A minibinder against a Pseudoalteromonas DUF4325 protein

A helical tyrosine was the most distinctive residue of the site, lying where the second and third helices of a 93-residue minibinder both reached it. It belonged to the target, a DUF4325 domain-containing protein from an unclassified Pseudoalteromonas.

Target sequence: MFKKLSKDFSKIPFGRSKIDGKDNGTKFREVHLRKWVSDCLASDEHLELDLNDLDIPMTSSFMEESFGGLIRFGYVEKADLLRILKLKSDDMSYIYEINEYISNAIQDPSAIKYDM

Starting binder: SDEEIEEFREAAEEVKERIDEDEEELESDDFSIDRKERQKKEMQAAKLKKKLFDAAEKTGSEELQKEAKELVRKLILAQLELFEKYKELLEAL

Here is the predicted structure of the unmutated complex.
């Protein structure tokens, strides 16, 4: 499965919730990323996600809410996500940072979902 | 080249200073919960991380690239702790 963040979601992904911006990390996770990950797990294929061609720098809040949130809300096991997710980025800092958020994430039954 | 190494050293120093600032802020009694201030700091941090990785790549040095990863990891962990403090303070309101 091939997806491109700048095409399939937004050129200006930003923040965690509706109050931060329209194209926030909670919206990306709940409306797009969660489904893509679930479909790839069911078909045993990779999710290839291209992070290039954004109009703004991608920030920690967006990356952590989107990808760390997959683990935090129990949508996918950490080992399964690391196995299926294939990030493509000319900016290696995005790949390194997203992997750190996935690796450090812990499922939290008390976690509260923000408004999209 | 010596210029590439110096560019790396400047970028690394900026990241180290930001780590120190974030760690000091984490211990601060006057931690700001202003959303726009937090967002601006995140944008600045994203630029520093990119600058450091770009500078390390230009050197072609595996040792400096490893140092860049270690510094960025420290910054990421500091930012995670700042976010947890921010979240706790917001929930207390």

That tyrosine, Tyr96, shared a helix with the target's Glu97, Glu100 and Tyr101, along which the binder's helix 3 lay. Helix 2 extended across the target's Ser60 and Ser61 to loops bearing Pro57, Phe14 and Asp20. All structures and binding effects here came from computation, not measurement. Each mutant of the binder was made from and compared with the reference, meaning the best design up to that point.

1. The predicted outcome of Glu42Lys/Lys50Arg for engagement of the target was a large loss. In helix 2 of the reference, Glu42 lay against the target's Thr59 and Ser61 and hydrogen-bonded to the serine's backbone and side chain, while Lys50 touched the target's Asp91. The mutant could not be placed reliably. Lysine cannot accept hydrogen bonds as a carboxylate does, which made position 42 the likelier cause, although the substitutions were not separated.

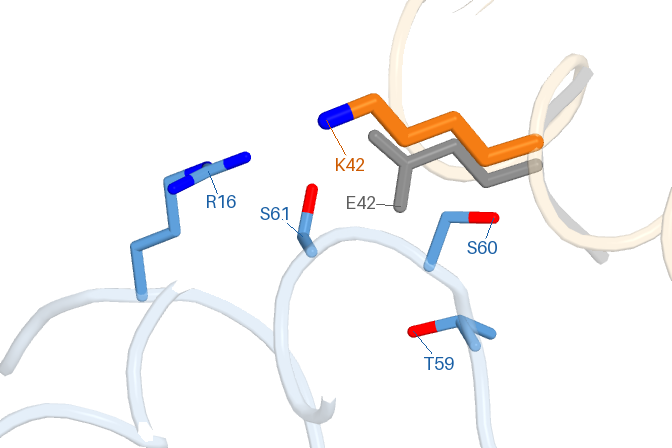
Glu42Lys is overlaid on the reference pose near target Arg16, Thr59, Ser60 and Ser61, with the old side chain gray, the new one orange and target residues blue. Each close-up shows one of several predicted models, with close polar atoms joined by dashes; the text goes by what most predictions agree on, which may be fewer bonds.

2. What Lys49Tyr/Phe83Arg did to modelled binding was reduce it sharply. Lys49 in helix 2 had linked the target's Ser60 and Glu97 through a hydrogen bond and a salt bridge, and Phe83 in helix 3 had rested on the target's Arg16. No dependable complex emerged. Either removing the salt bridge or bringing two arginines together could have been responsible.

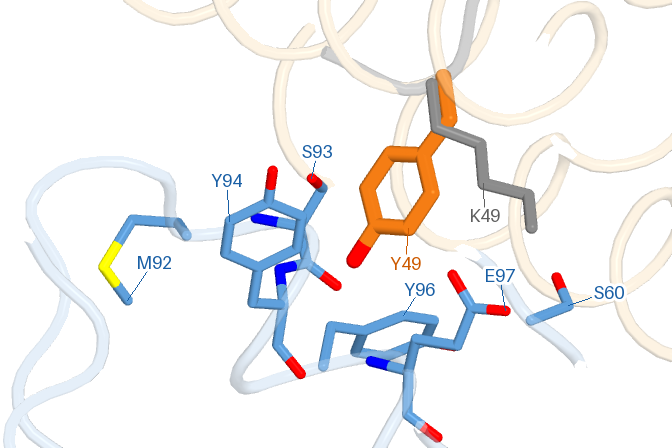
Lys49Tyr is overlaid on the reference pose near target Ser60, Ser93, Tyr96 and Glu97.

3. Following Gln79Glu, the binder was predicted to hold the target about as tightly as the reference did. Gln79 in helix 3 had hydrogen-bonded to the target's Ser60, whereas the glutamate found no lasting partner. That bond apparently contributed little, and the substitution was not kept.

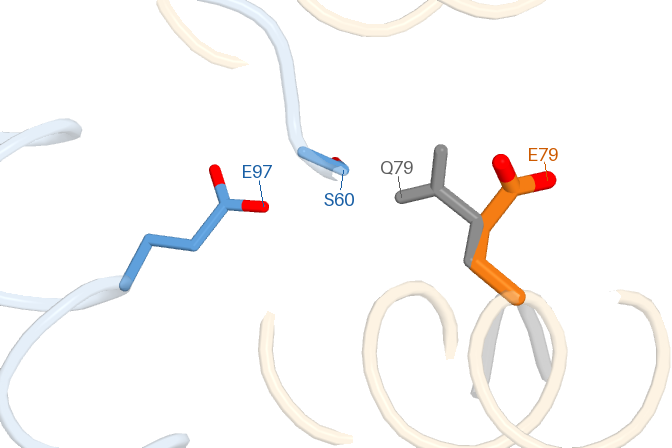
Gln79Glu is shown with target Ser60 and Glu97.

4. For Glu42Asp, binding was expected to be weaker than that of the reference. The aspartate still touched the target's Thr59 but lost its packing and hydrogen bonds with Ser61, and a new salt bridge from binder Lys50 to target Asp91 did not make up the difference. Since the charge was unchanged, reach seemed to matter: a side chain shorter by one methylene fell short of the serine.

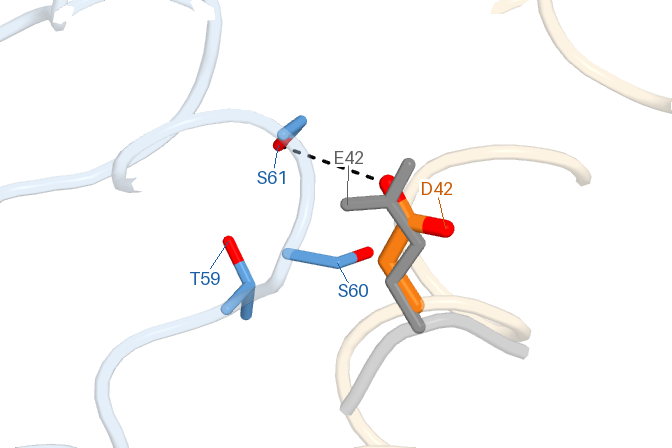
Glu42Asp is shown with target Thr59, Ser60 and Ser61.

5. With Glu42Lys/Lys50Tyr, the binder appeared in the models to bind far less tightly. No trustworthy arrangement replaced the one in which Glu42 met the target's Ser61 and Lys50 its Asp91. Lys42 had now fared badly alongside two different residues at position 50, which strengthened the suspicion against it without isolating its effect.

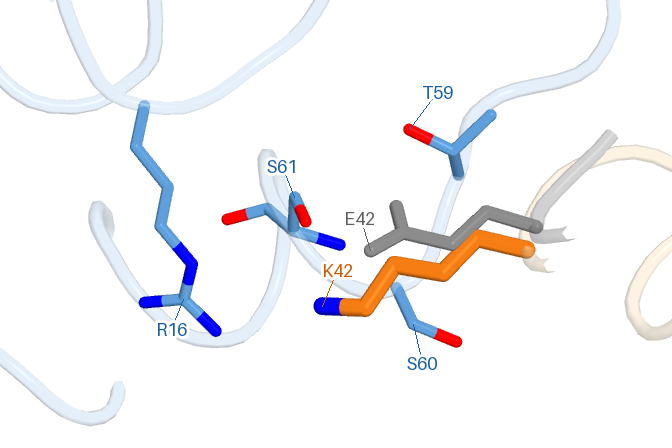
Glu42Lys is superimposed on the reference pose beside target Arg16, Thr59, Ser60 and Ser61.

6. The computed outcome of Gln39Asn/Glu42Gln was a large loss of binding. In helix 2, the shorter Asn39 stayed against the target's Phe14 but gave up the hydrogen bond to its Asp20. Gln42 no longer packed against the target's Ser61, yet kept its hydrogen bonds there. Those bonds were evidently not enough by themselves, and the missing charge, the lost link to Asp20, or both may have mattered.

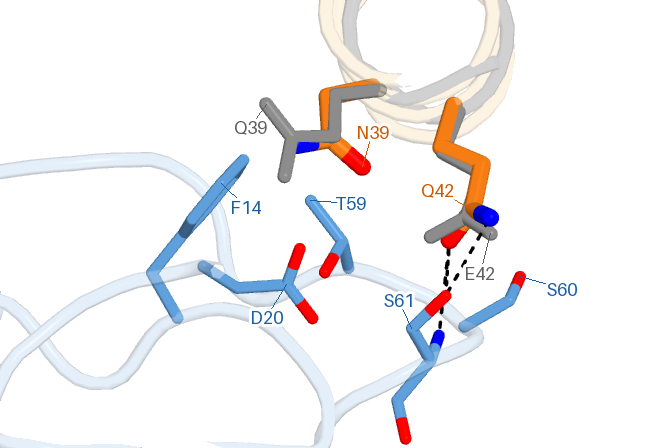
Gln39Asn and Glu42Gln are shown with target Phe14, Asp20, Thr59 and Ser61.

7. What Lys50Leu/Phe53Leu did to predicted binding was weaken it greatly. Leu50 kept contact with the target's Asp91 and added Tyr94, but Leu53, also in helix 2, touched only the target's Ser93, where phenylalanine had reached Tyr96 too. Binder Lys49, Val72 and Arg73 lost their packing against target Glu97, Tyr96 and Glu100, respectively. The pair seemed to loosen the fit along the whole target helix.

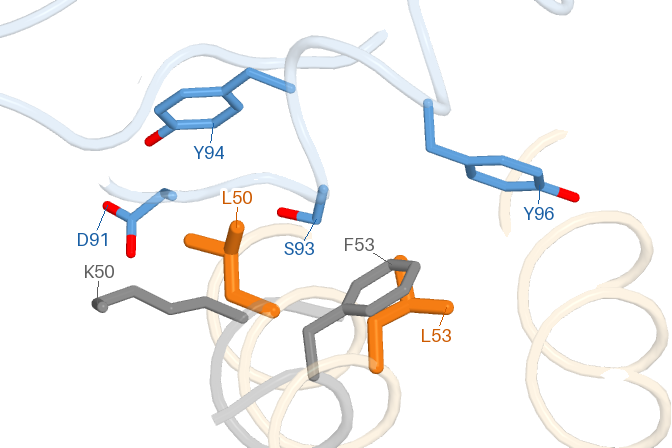
Lys50Leu and Phe53Leu are shown with target Asp91, Ser93, Tyr94 and Tyr96.

8. Following Lys87Glu, the binder was predicted to bind more tightly. Lys87, near the end of helix 3, had only grazed the target's Tyr114, whereas glutamate lay against this loop residue and hydrogen-bonded to it. A carboxylate is a good acceptor for a phenolic hydroxyl, which plausibly explained the gain. This mutant became the reference.

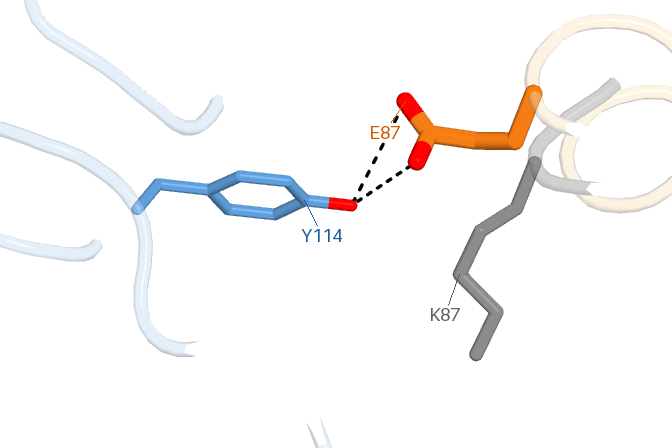
Lys87Glu is shown with target Tyr114.

9. For Ala46Glu/Leu80Phe, binding was expected to be much weaker than that of the new reference. Ala46 in helix 2 had brushed the target's Pro57 and Met58, and Leu80 in helix 3 had lain against its Tyr101. The mutant had no well-defined position on the target. Both side chains had grown, so crowding or a buried charge was plausible, but neither could be singled out.

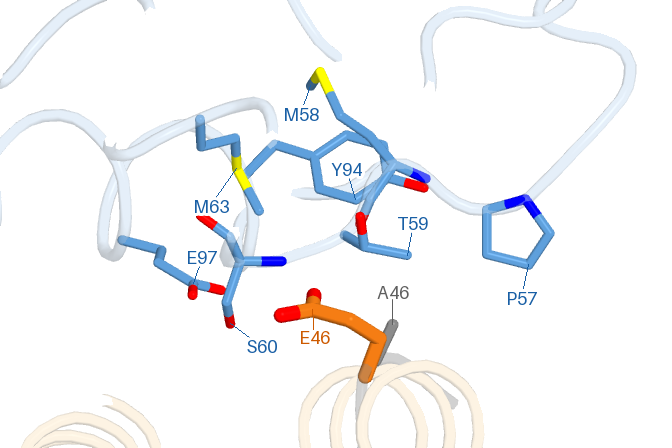
Ala46Glu is overlaid on the reference pose near target Pro57, Met58, Tyr94 and Glu97.

10. With Met43Arg, the modelled binder appeared to bind about as tightly as before. The methionine in helix 2 had covered the target's Phe14, Pro57 and Thr59. Arginine kept Pro57 and exchanged the others for Ile56, while binder Glu42 gained a hydrogen bond to target Thr59. Its aliphatic stem probably stood in for methionine, and the reference was retained.

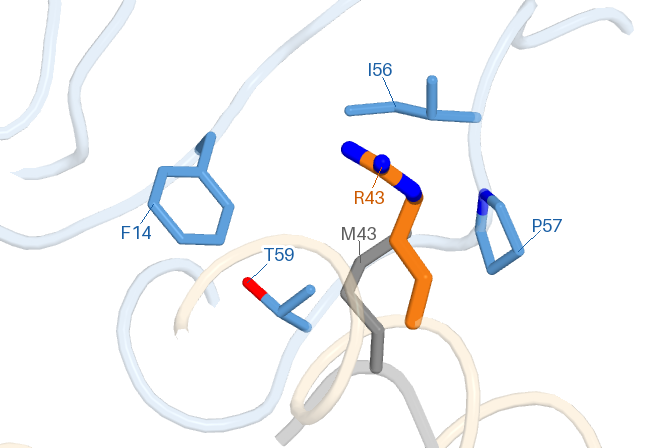
Met43Arg is shown with target Phe14, Ile56, Pro57 and Thr59.

11. The predicted outcome of Gln39His/Met43Phe for engagement of the target was an improvement. His39 preserved the contact with target Phe14 and the hydrogen bond to Asp20, and also packed against that aspartate. Phe43 added the target's Ile56 to everything methionine had touched, and binder Glu42 again bonded to target Thr59. The rings probably covered these largely nonpolar loops more fully, although their separate shares were unknown. Both joined Glu87 in the new reference.

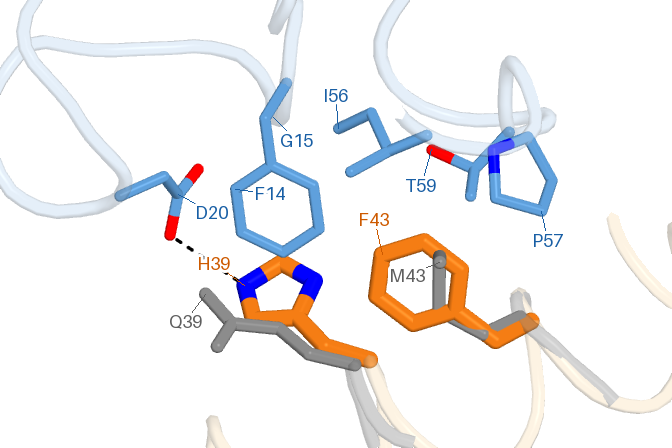
Gln39His and Met43Phe are shown with target Phe14, Asp20, Ile56, Pro57 and Thr59.

12. What Phe53Asp did to computed binding was reduce it severely. The ring had spanned the target's Met92, Ser93 and Tyr96, whereas aspartate scarcely reached Ser93. Binder Val72 lost its packing on Tyr96, binder Lys69 its backbone hydrogen bond to that tyrosine, and binder Lys49 its packing on target Glu97. Taken with mutant 7, this suggested that a large aromatic group here helped to seat its neighbours as well.

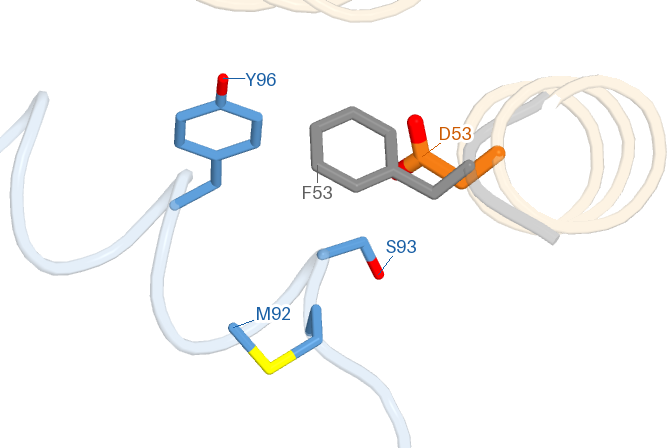
Phe53Asp is shown with target Met92, Ser93 and Tyr96.

13. Following Arg73Lys/Phe83Glu, the binder was predicted to bind about as tightly as the reference. In helix 3, Lys73 kept the contact with target Tyr96 and the salt bridge to Glu100, though not the packing against it, and Glu83 added a salt bridge to target Arg16. Binder Glu42, however, lost its bond to target Thr59 and its packing on Ser61. Gains and losses may have cancelled, and neither substitution was kept.

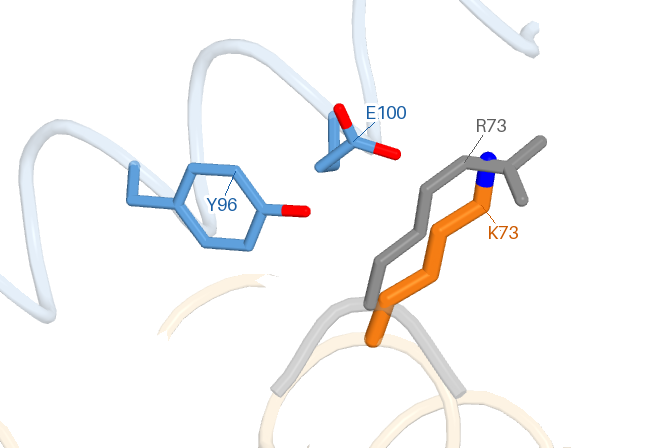
Arg73Lys is shown with target Tyr96 and Glu100.

14. For Arg73Lys alone, binding was expected to be on par with that of the reference, which stayed in place. Lysine lay against the target's Tyr96 and Glu100, this time without the salt bridge. Binder Arg35 also lost its hydrogen bond to the backbone of target Ile19 and its salt bridge to Asp20. These polar links seemed to count for little, perhaps because water competes for them.

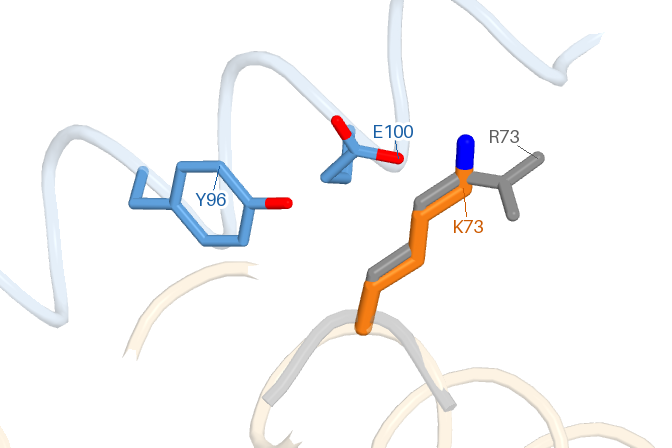
Arg73Lys is drawn beside target Tyr96 and Glu100.

15. With Phe83Glu alone, the binder appeared by computation to bind essentially as tightly. Glutamate packed against the target's Arg16, as the ring had, and paired with its charge. Binder Glu42 lost the same contacts as in mutant 13, and binder Arg73 left target Tyr96. A guanidinium group can partner either a ring or a carboxylate, which may explain the tolerance. Phe83 was retained.

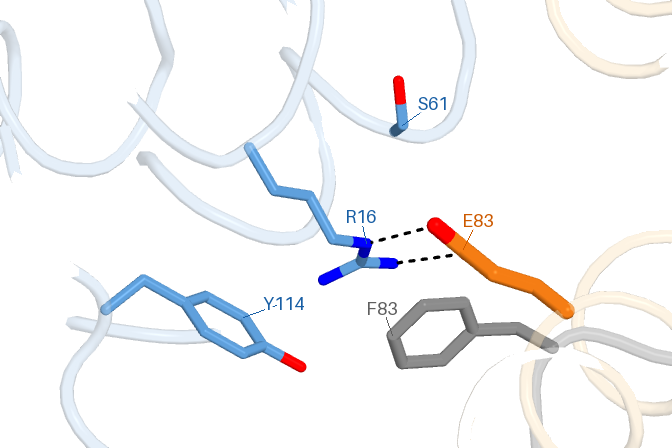
Phe83Glu is shown with target Arg16, Ser61 and Tyr114.

16. The predicted outcome of Arg18Ala for binding was no appreciable change. This position lay in helix 1, and neither side chain made a persistent contact with the target, which presumably accounted for the result. The substitution was not adopted.

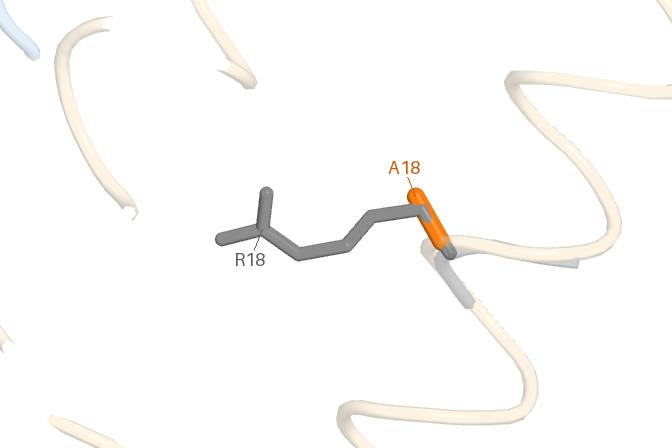
Arg18Ala is shown with no target residue near enough to be drawn.

The best design overall was mutant 11, which carried Gln39His/Met43Phe/Lys87Glu. It was predicted to bind better than the starting binder, and its interface was modelled with confidence.

Final binder: SDEEIEEFREAAEEVKERIDEDEEELESDDFSIDRKERHKKEFQAAKLKKKLFDAAEKTGSEELQKEAKELVRKLILAQLELFEKYEELLEAL

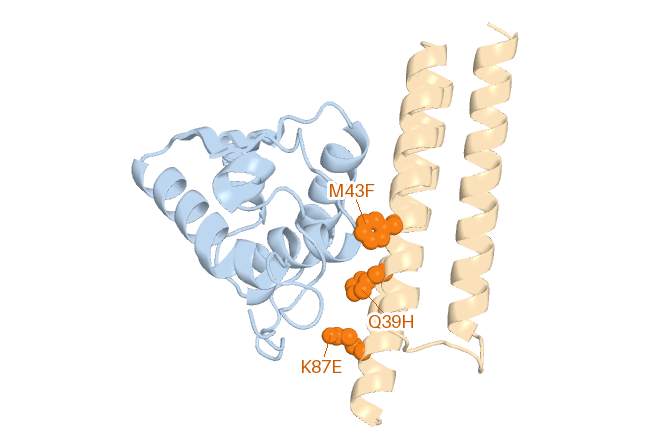
The whole final complex is shown with the target pale blue, the binder pale orange and the substituted His39, Phe43 and Glu87 side chains as orange spheres.

The predictions favoured a binder anchored through helix 2, with a glutamate at position 42 long enough to reach the target's Ser61 and a phenylalanine at 53 against its Met92, Ser93 and Tyr96. Modelled binding improved with histidine at 39 and phenylalanine at 43 together, over the target's Phe14 and Pro57 loops, and with glutamate at 87 as a hydrogen-bond partner for its Tyr114. Binder positions 73, 79 and 83 tolerated lysine, glutamate and glutamate, respectively, and an added salt bridge did not guarantee a gain.

The predictions disfavoured shortening Glu42 or replacing the ring at 53 with a small acid. On the less certain evidence of paired substitutions, they also argued against neutralizing or reversing the charge at 42, shortening residue 39, placing leucine at 53, giving up Lys49 or Lys50, enlarging Ala46 or Leu80, and setting an arginine opposite the target's Arg16.